# Shaping a minibinder against an Aspergillus Y3-like protein

The starting design is an 86-residue minibinder that lays its fourth strand alongside a strand of its target, a glycan binding protein Y3-like domain-containing protein from Aspergillus. Every structure and binding outcome here is computed rather than measured.

Target sequence: MYFTGLSVLAVALALPNFALSKPHCESSAVEPWRYEAGRSAAAHGIDKWCNNIAPSRFNAEQEVKICLEVDAGSRNLNLWFKNTNHHKADLSIDYCKSLLKAIVDSCTGVGYDNTNSGWYGRAYSANTCIV

Starting design: MRRIRLEIPREQRREAERAIRRAARRLERAARRAGDRGRVTARVASEDDRNVVFEVTLDAPSVDPGQFLKLLLQIEPNLTINAVFV

Binder Ala83 and Phe85 make backbone hydrogen bonds to the target strand carrying Lys65 and Cys67. From the binder's second helix, Leu69, Lys70 and Leu73 cover target Trp49, Asn52, Ile53 and Val64, while the connecting loop reaches target Asn59 and Gln62. Each swap alters the working design, meaning the best binder so far.

## E7N, Q67L, L73V and A83S

What do E7N, Q67L, L73V and A83S do together? Predicted affinity falls, and the starting design stays. Binder Glu7 originally rests on target Val131, and binder Leu73 on target Val64. The shorter replacements may not reach, but the new design cannot be placed reliably.

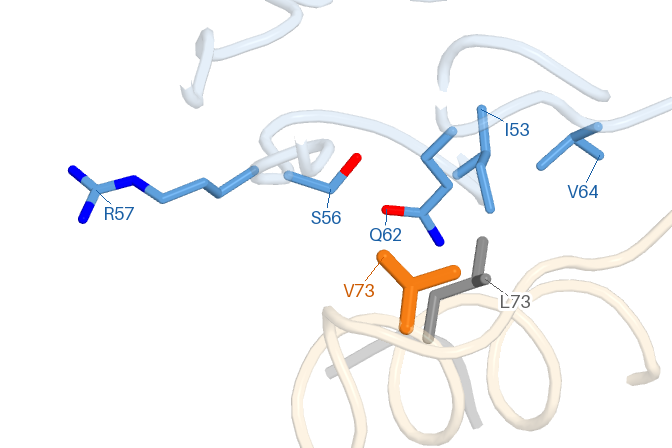
L73V near target Ile53 and Val64, with the old side chain gray, the new one orange and target residues blue. Here and below, any dashes link polar atoms that lie close in one sampled model; the text follows the consensus of the predictions, so the two can differ.

## N78G and T80N

How does the loop take N78G and T80N? Predicted affinity rises, and this becomes the working design. Binder Gly78 gives up a hydrogen bond to target Asn59, while binder Asn80 gains one to the backbone of target Glu63. That bond, or glycine's flexibility, may outweigh contacts lost elsewhere with target Trp49 and Asn52.

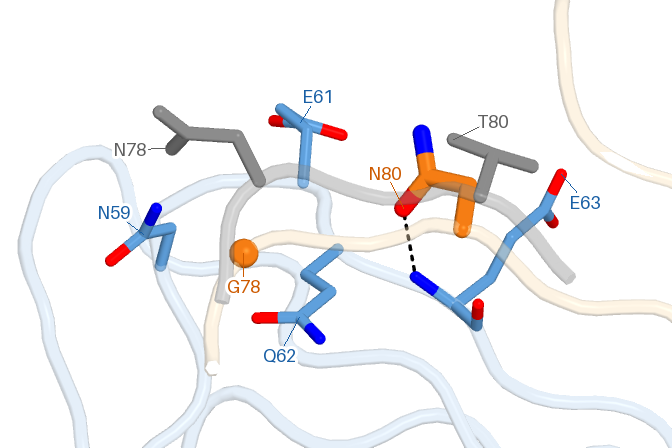
N78G and T80N beside target Asn59, Gln62 and Glu63.

## L73M, P77A, I81R and A83I

What follows from L73M, P77A, I81R and A83I? They are predicted to destabilize the complex severely, leaving no dependable pose. Binder Ile81 and Ala83 pair with the target backbone at Glu63, Lys65 and Cys67, so larger side chains might disturb that pairing.

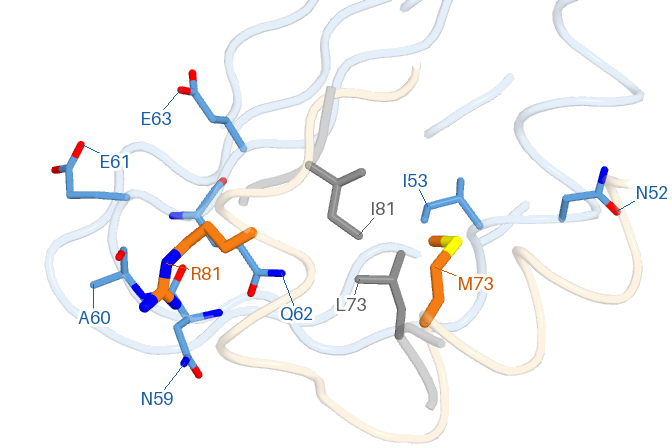
I81R and L73M laid onto the earlier pose, near target Ile53 and Glu63.

## P77L

Does P77L matter on its own? Predicted affinity falls sharply, and the binder has no clear placement. Binder Pro77 only grazes target Arg57 and Gln62, so contacts hardly explain the loss. Its ring probably holds the loop in shape.

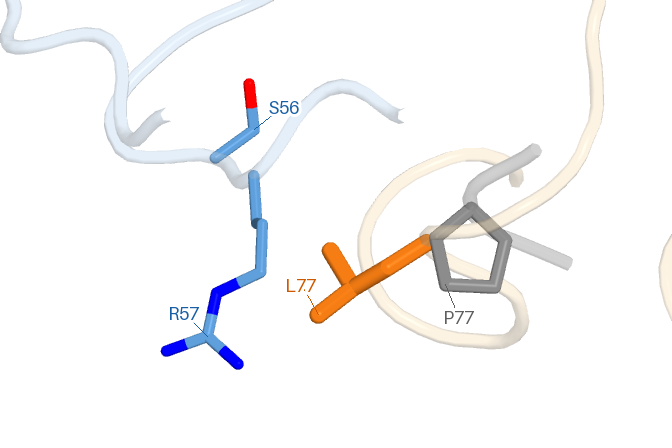
P77L near target Ser56 and Arg57.

## L69Y

What does L69Y bring to the helix? Predicted affinity is about unchanged, so leucine stays. The tyrosine trades target Trp49 for Ile53 and Val64, and hydrogen-bonds to target Gln62. The pose shifts, gaining bonds to target Asn59 but losing the loop's bond to target Glu63, apparently an even exchange.

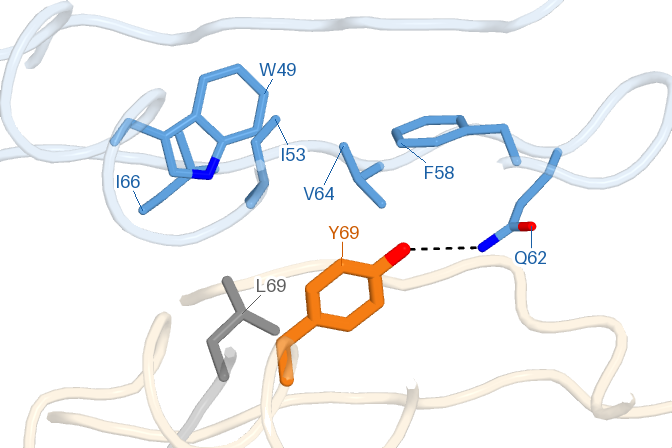
L69Y among target Trp49, Ile53, Gln62 and Val64.

## D64G, L73K, N82S and F85L

How do D64G, L73K, N82S and F85L fare? They are predicted to stabilize the complex greatly, and all four carry forward.

Binder Lys73 keeps leucine's contact with target Ile53, adds packing against target Ser56 and Phe58, and hydrogen-bonds to that serine and the backbone of target Arg57. Lysine seems suited to this mixed surface, with a greasy stem for packing and an amino tip for bonding. Binder Ser82 and Leu85 preserve their predecessors' contacts, position 64 still has no steady partner, and packing on target Val131 is lost. Lys73 is the likeliest contributor, though no design isolates it.

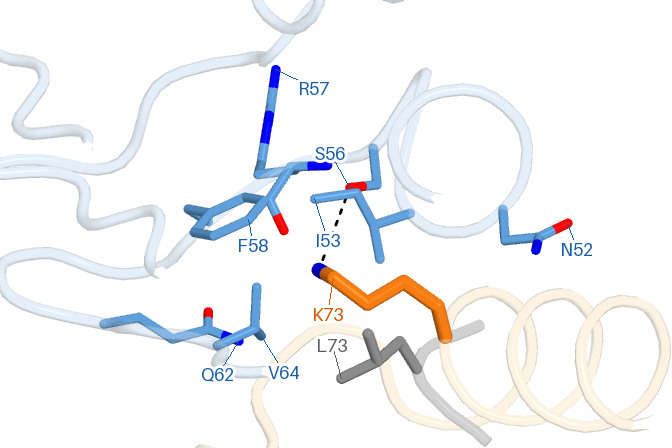
L73K beside target Ile53, Ser56, Arg57 and Phe58.

## G66Y and G78N

Where do G66Y and G78N lead? Predicted affinity falls, and neither is kept. The tyrosine lies against target Lys48 and Asn52, and the asparagine regains its bond to target Asn59. However, binder Lys73 loses its bond to target Ser56 and its packing on target Phe58, which may cost more than the additions repay.

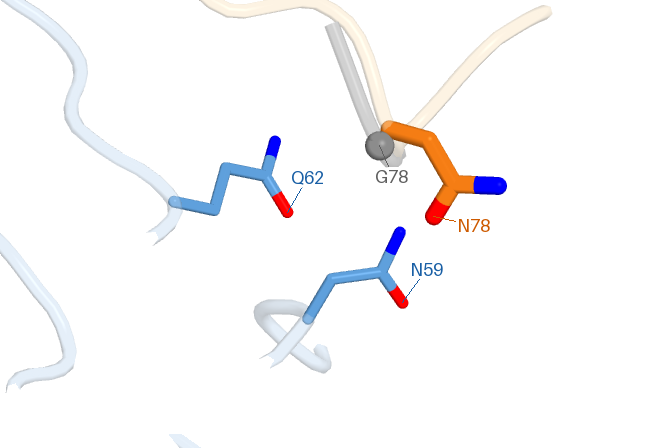
G78N beside target Asn59 and Gln62.

## K70Y, I81V, V84L and L85Y

What about K70Y, I81V, V84L and L85Y? Predicted affinity falls steeply, with no convincing pose. In the working design, Val84 sits against target Cys129 and Leu85 against target Ile66. Extra bulk there could crowd the paired strands, although the other swaps may share the blame.

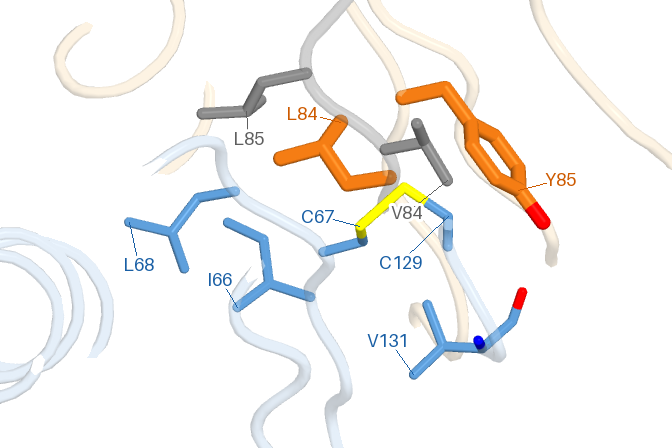
L85Y and V84L laid onto the earlier pose, near target Ile66 and Cys129.

## N80D

How much difference does N80D make? This swap is predicted to destabilize the complex badly, leaving its arrangement uncertain. Binder Asn80 hydrogen-bonds to the backbone of target Glu63. Aspartate has nearly the same shape, but its side chain cannot donate a hydrogen bond, and its charge may repel that glutamate.

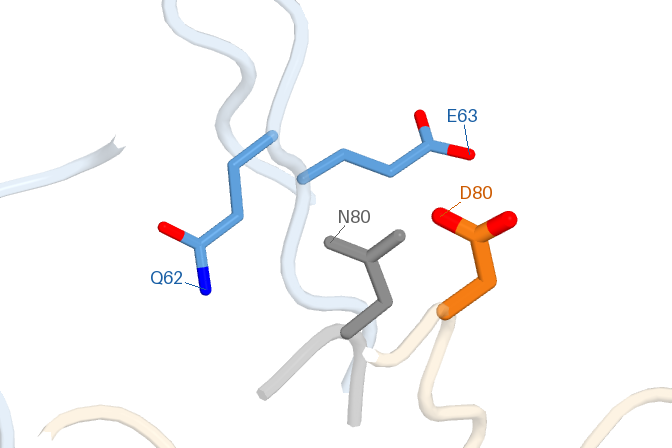
N80D beside target Gln62 and Glu63.

## K70I, K73M, P77R and A83S

What happens with K70I, K73M, P77R and A83S? Predicted affinity falls a long way, and no trustworthy pose emerges. Methionine lacks the amino group that binder Lys73 offers target Ser56 and Arg57. The loop also loses its proline, which may be damaging enough alone.

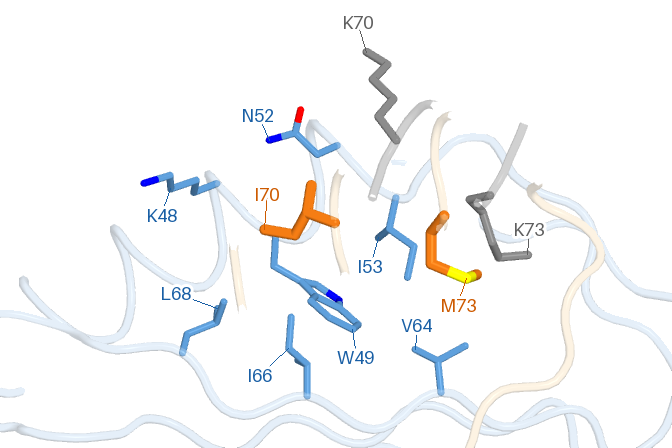
K73M and K70I near target Asn52, Ile53 and Val64.

## E7R

What comes of reversing a charge with E7R? Predicted affinity rises, and the swap joins the working design. Binder Glu7 has no steady contact by this stage, whereas arginine hydrogen-bonds to the backbone of Val131, the last residue of the target chain. That bond appears to outweigh the like charge of nearby target Lys65.

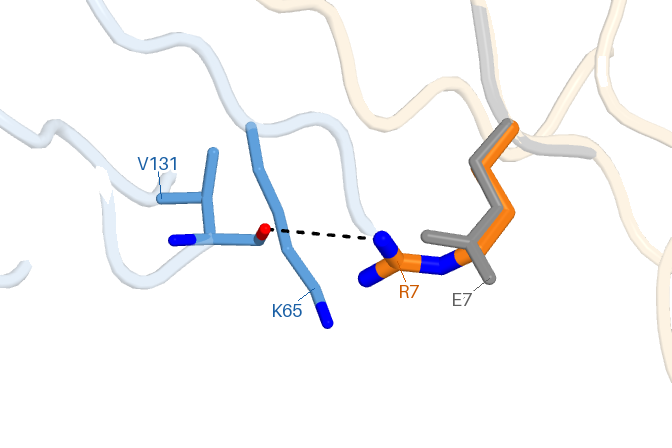
E7R near target Lys65 and Val131.

## K73P and A83L

How does the binder respond to K73P and A83L? The pair is predicted to destabilize the complex heavily, and placement becomes unreliable. Proline cannot reproduce lysine's bonds to target Ser56 and Arg57 and tends to break helices, while leucine may crowd the strand pairing.

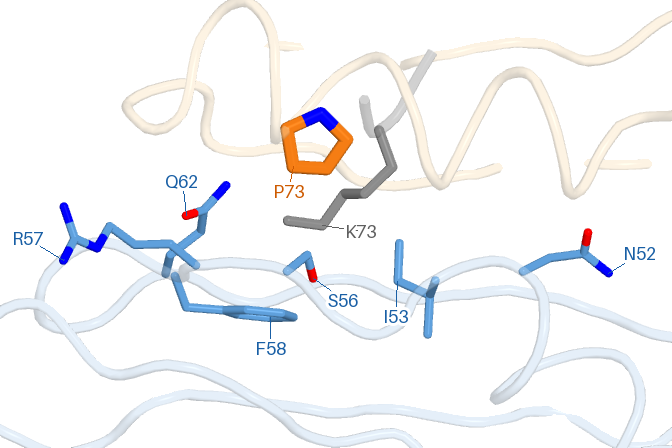
K73P near target Ile53, Ser56, Arg57 and Phe58.

## L69M, K73Y, G78A and N80K

What is the effect of L69M, K73Y, G78A and N80K? Predicted affinity falls far below the working design's, without a credible pose. Binder Lys73 and Asn80 are replaced together, plausibly sacrificing hydrogen bonds to target Ser56, Arg57 and Glu63.

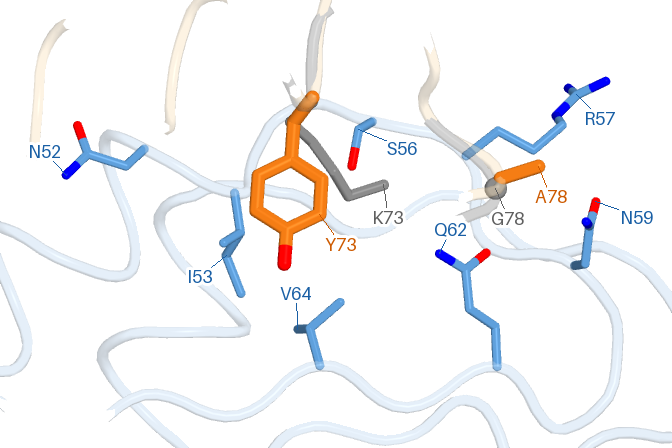
K73Y and G78A laid onto the earlier pose, near target Ser56, Arg57 and Gln62.

## G64D and E76M

Do G64D and E76M change anything? They are predicted to destabilize the complex and are dropped. Neither position steadily touches the target before or after, so direct contacts offer no explanation. Binder Lys73 does lose its packing against target Ile53, suggesting an indirect effect.

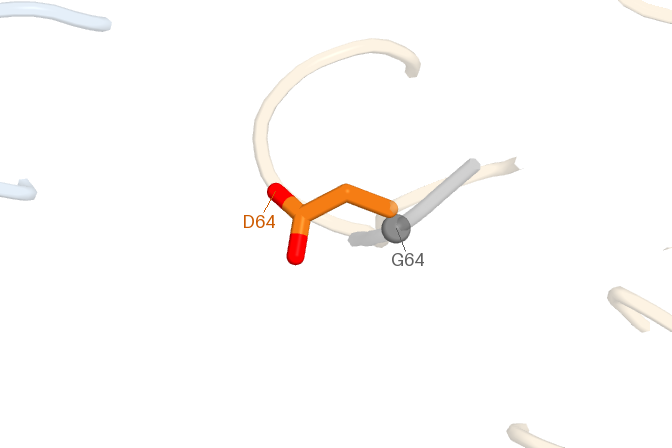
G64D, with no target residue close enough to draw.

## G66N, K70E, P77N and L79Q

Where do G66N, K70E, P77N and L79Q leave the design? Its predicted affinity falls drastically, and its pose is unresolved. Binder Lys70 now bonds to the backbone of target Asn51, a donor role glutamate cannot fill. Binder Pro77 and Leu79 reach target Gln62 through their backbones, so replacing them may reshape the loop.

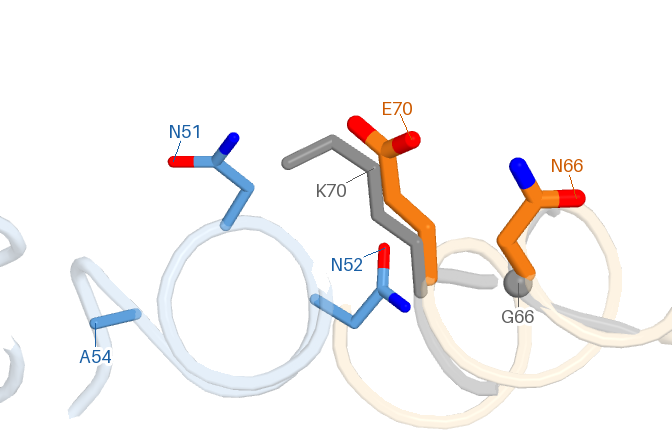
G66N and K70E laid onto the earlier pose, near target Asn51, Asn52 and Ala54.

## G66H, L69I, K73P and V84F

How do G66H, L69I, K73P and V84F turn out? A large fall in predicted affinity follows, with no settled placement. Proline again removes the binder's Lys73 side chain, and phenylalanine may be too big for valine's place against target Cys129.

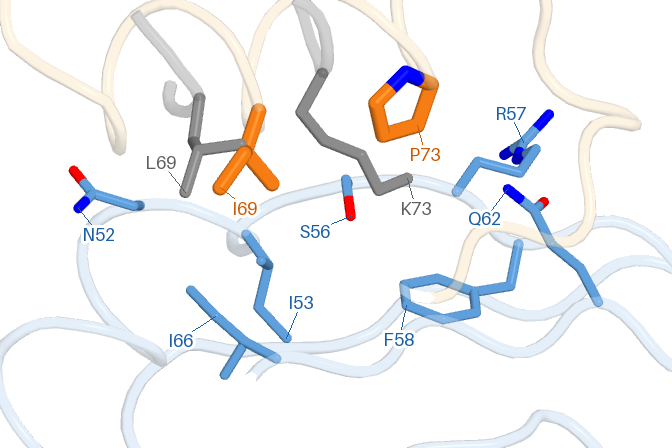
K73P and L69I near target Ile53, Ser56 and Ile66.

## G66A, L69E, K70V and L79E

What results from G66A, L69E, K70V and L79E? The set is predicted to destabilize the complex strongly, leaving the pose in doubt. Valine cannot make lysine's bond to target Asn51, and turning two leucines into charged residues may weaken the binder's own packing.

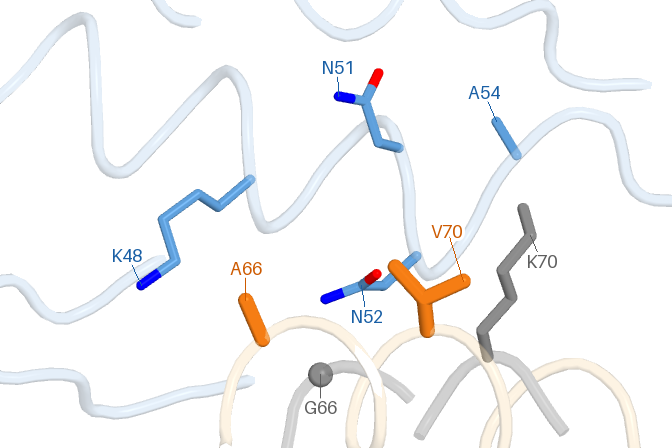
K70V and G66A laid onto the earlier pose, near target Asn51 and Asn52.

## L79F, S82A, A83K and L85Q

What do L79F, S82A, A83K and L85Q produce? Predicted affinity falls sharply, and the binder finds no reliable position. Glutamine is probably a poorer partner than leucine for hydrophobic target Ile66, and lysine may not fit where alanine pairs with target Lys65 and Cys67.

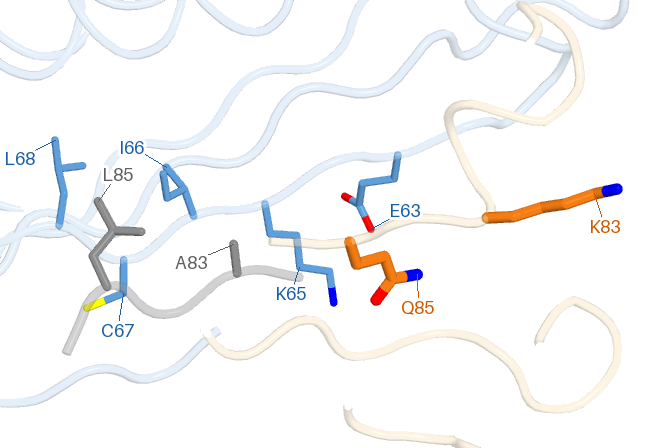
L85Q and A83K laid onto the earlier pose, along target Lys65, Ile66 and Cys67.

## What this target wants

The best design carries E7R, D64G, L73K, N78G, T80N, N82S and F85L, with a confidently modelled interface and predicted affinity far above the starting design's.

Final design: MRRIRLRIPREQRREAERAIRRAARRLERAARRAGDRGRVTARVASEDDRNVVFEVTLDAPSVGPGQFLKLLKQIEPGLNISAVLV

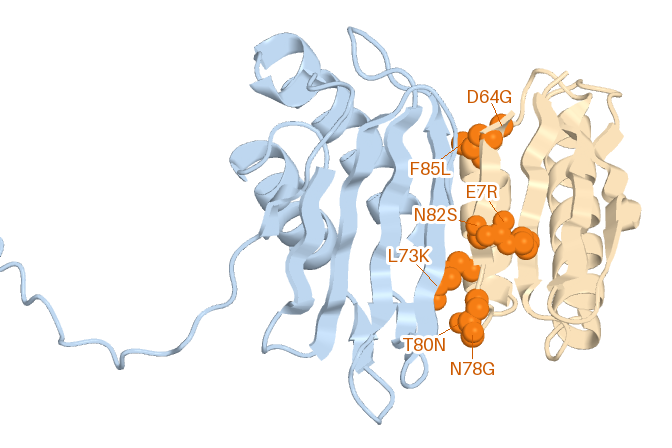
The final complex, with the target pale blue, the binder pale orange and side chains that differ from the start as orange spheres.

The predictions favor a binder strand whose Ile81, Ala83 and Leu85 pair with the backbone of target Lys65 and Cys67. They favor keeping binder position 83 small and positions 84 and 85 hydrophobic, against target Cys129 and Ile66, though these positions change only in combination with others.

In the binder's loop, which hydrogen-bonds to target Gln62 and Glu63, the preference is for Pro77, Gly78 and a neutral donor at position 80. The favored helix has lysine at position 73, spanning target Ile53, Ser56, Arg57 and Phe58, and another at 70, reaching target Asn51. Arginine at binder position 7 adds a bond to the end of the target chain.

The clearest things to avoid are leucine at binder position 77 and aspartate at 80, each predicted to be very costly alone. Combined swaps also argue, less directly, against proline in the helix, added bulk along the paired strand, and new contacts made at the expense of binder Lys73.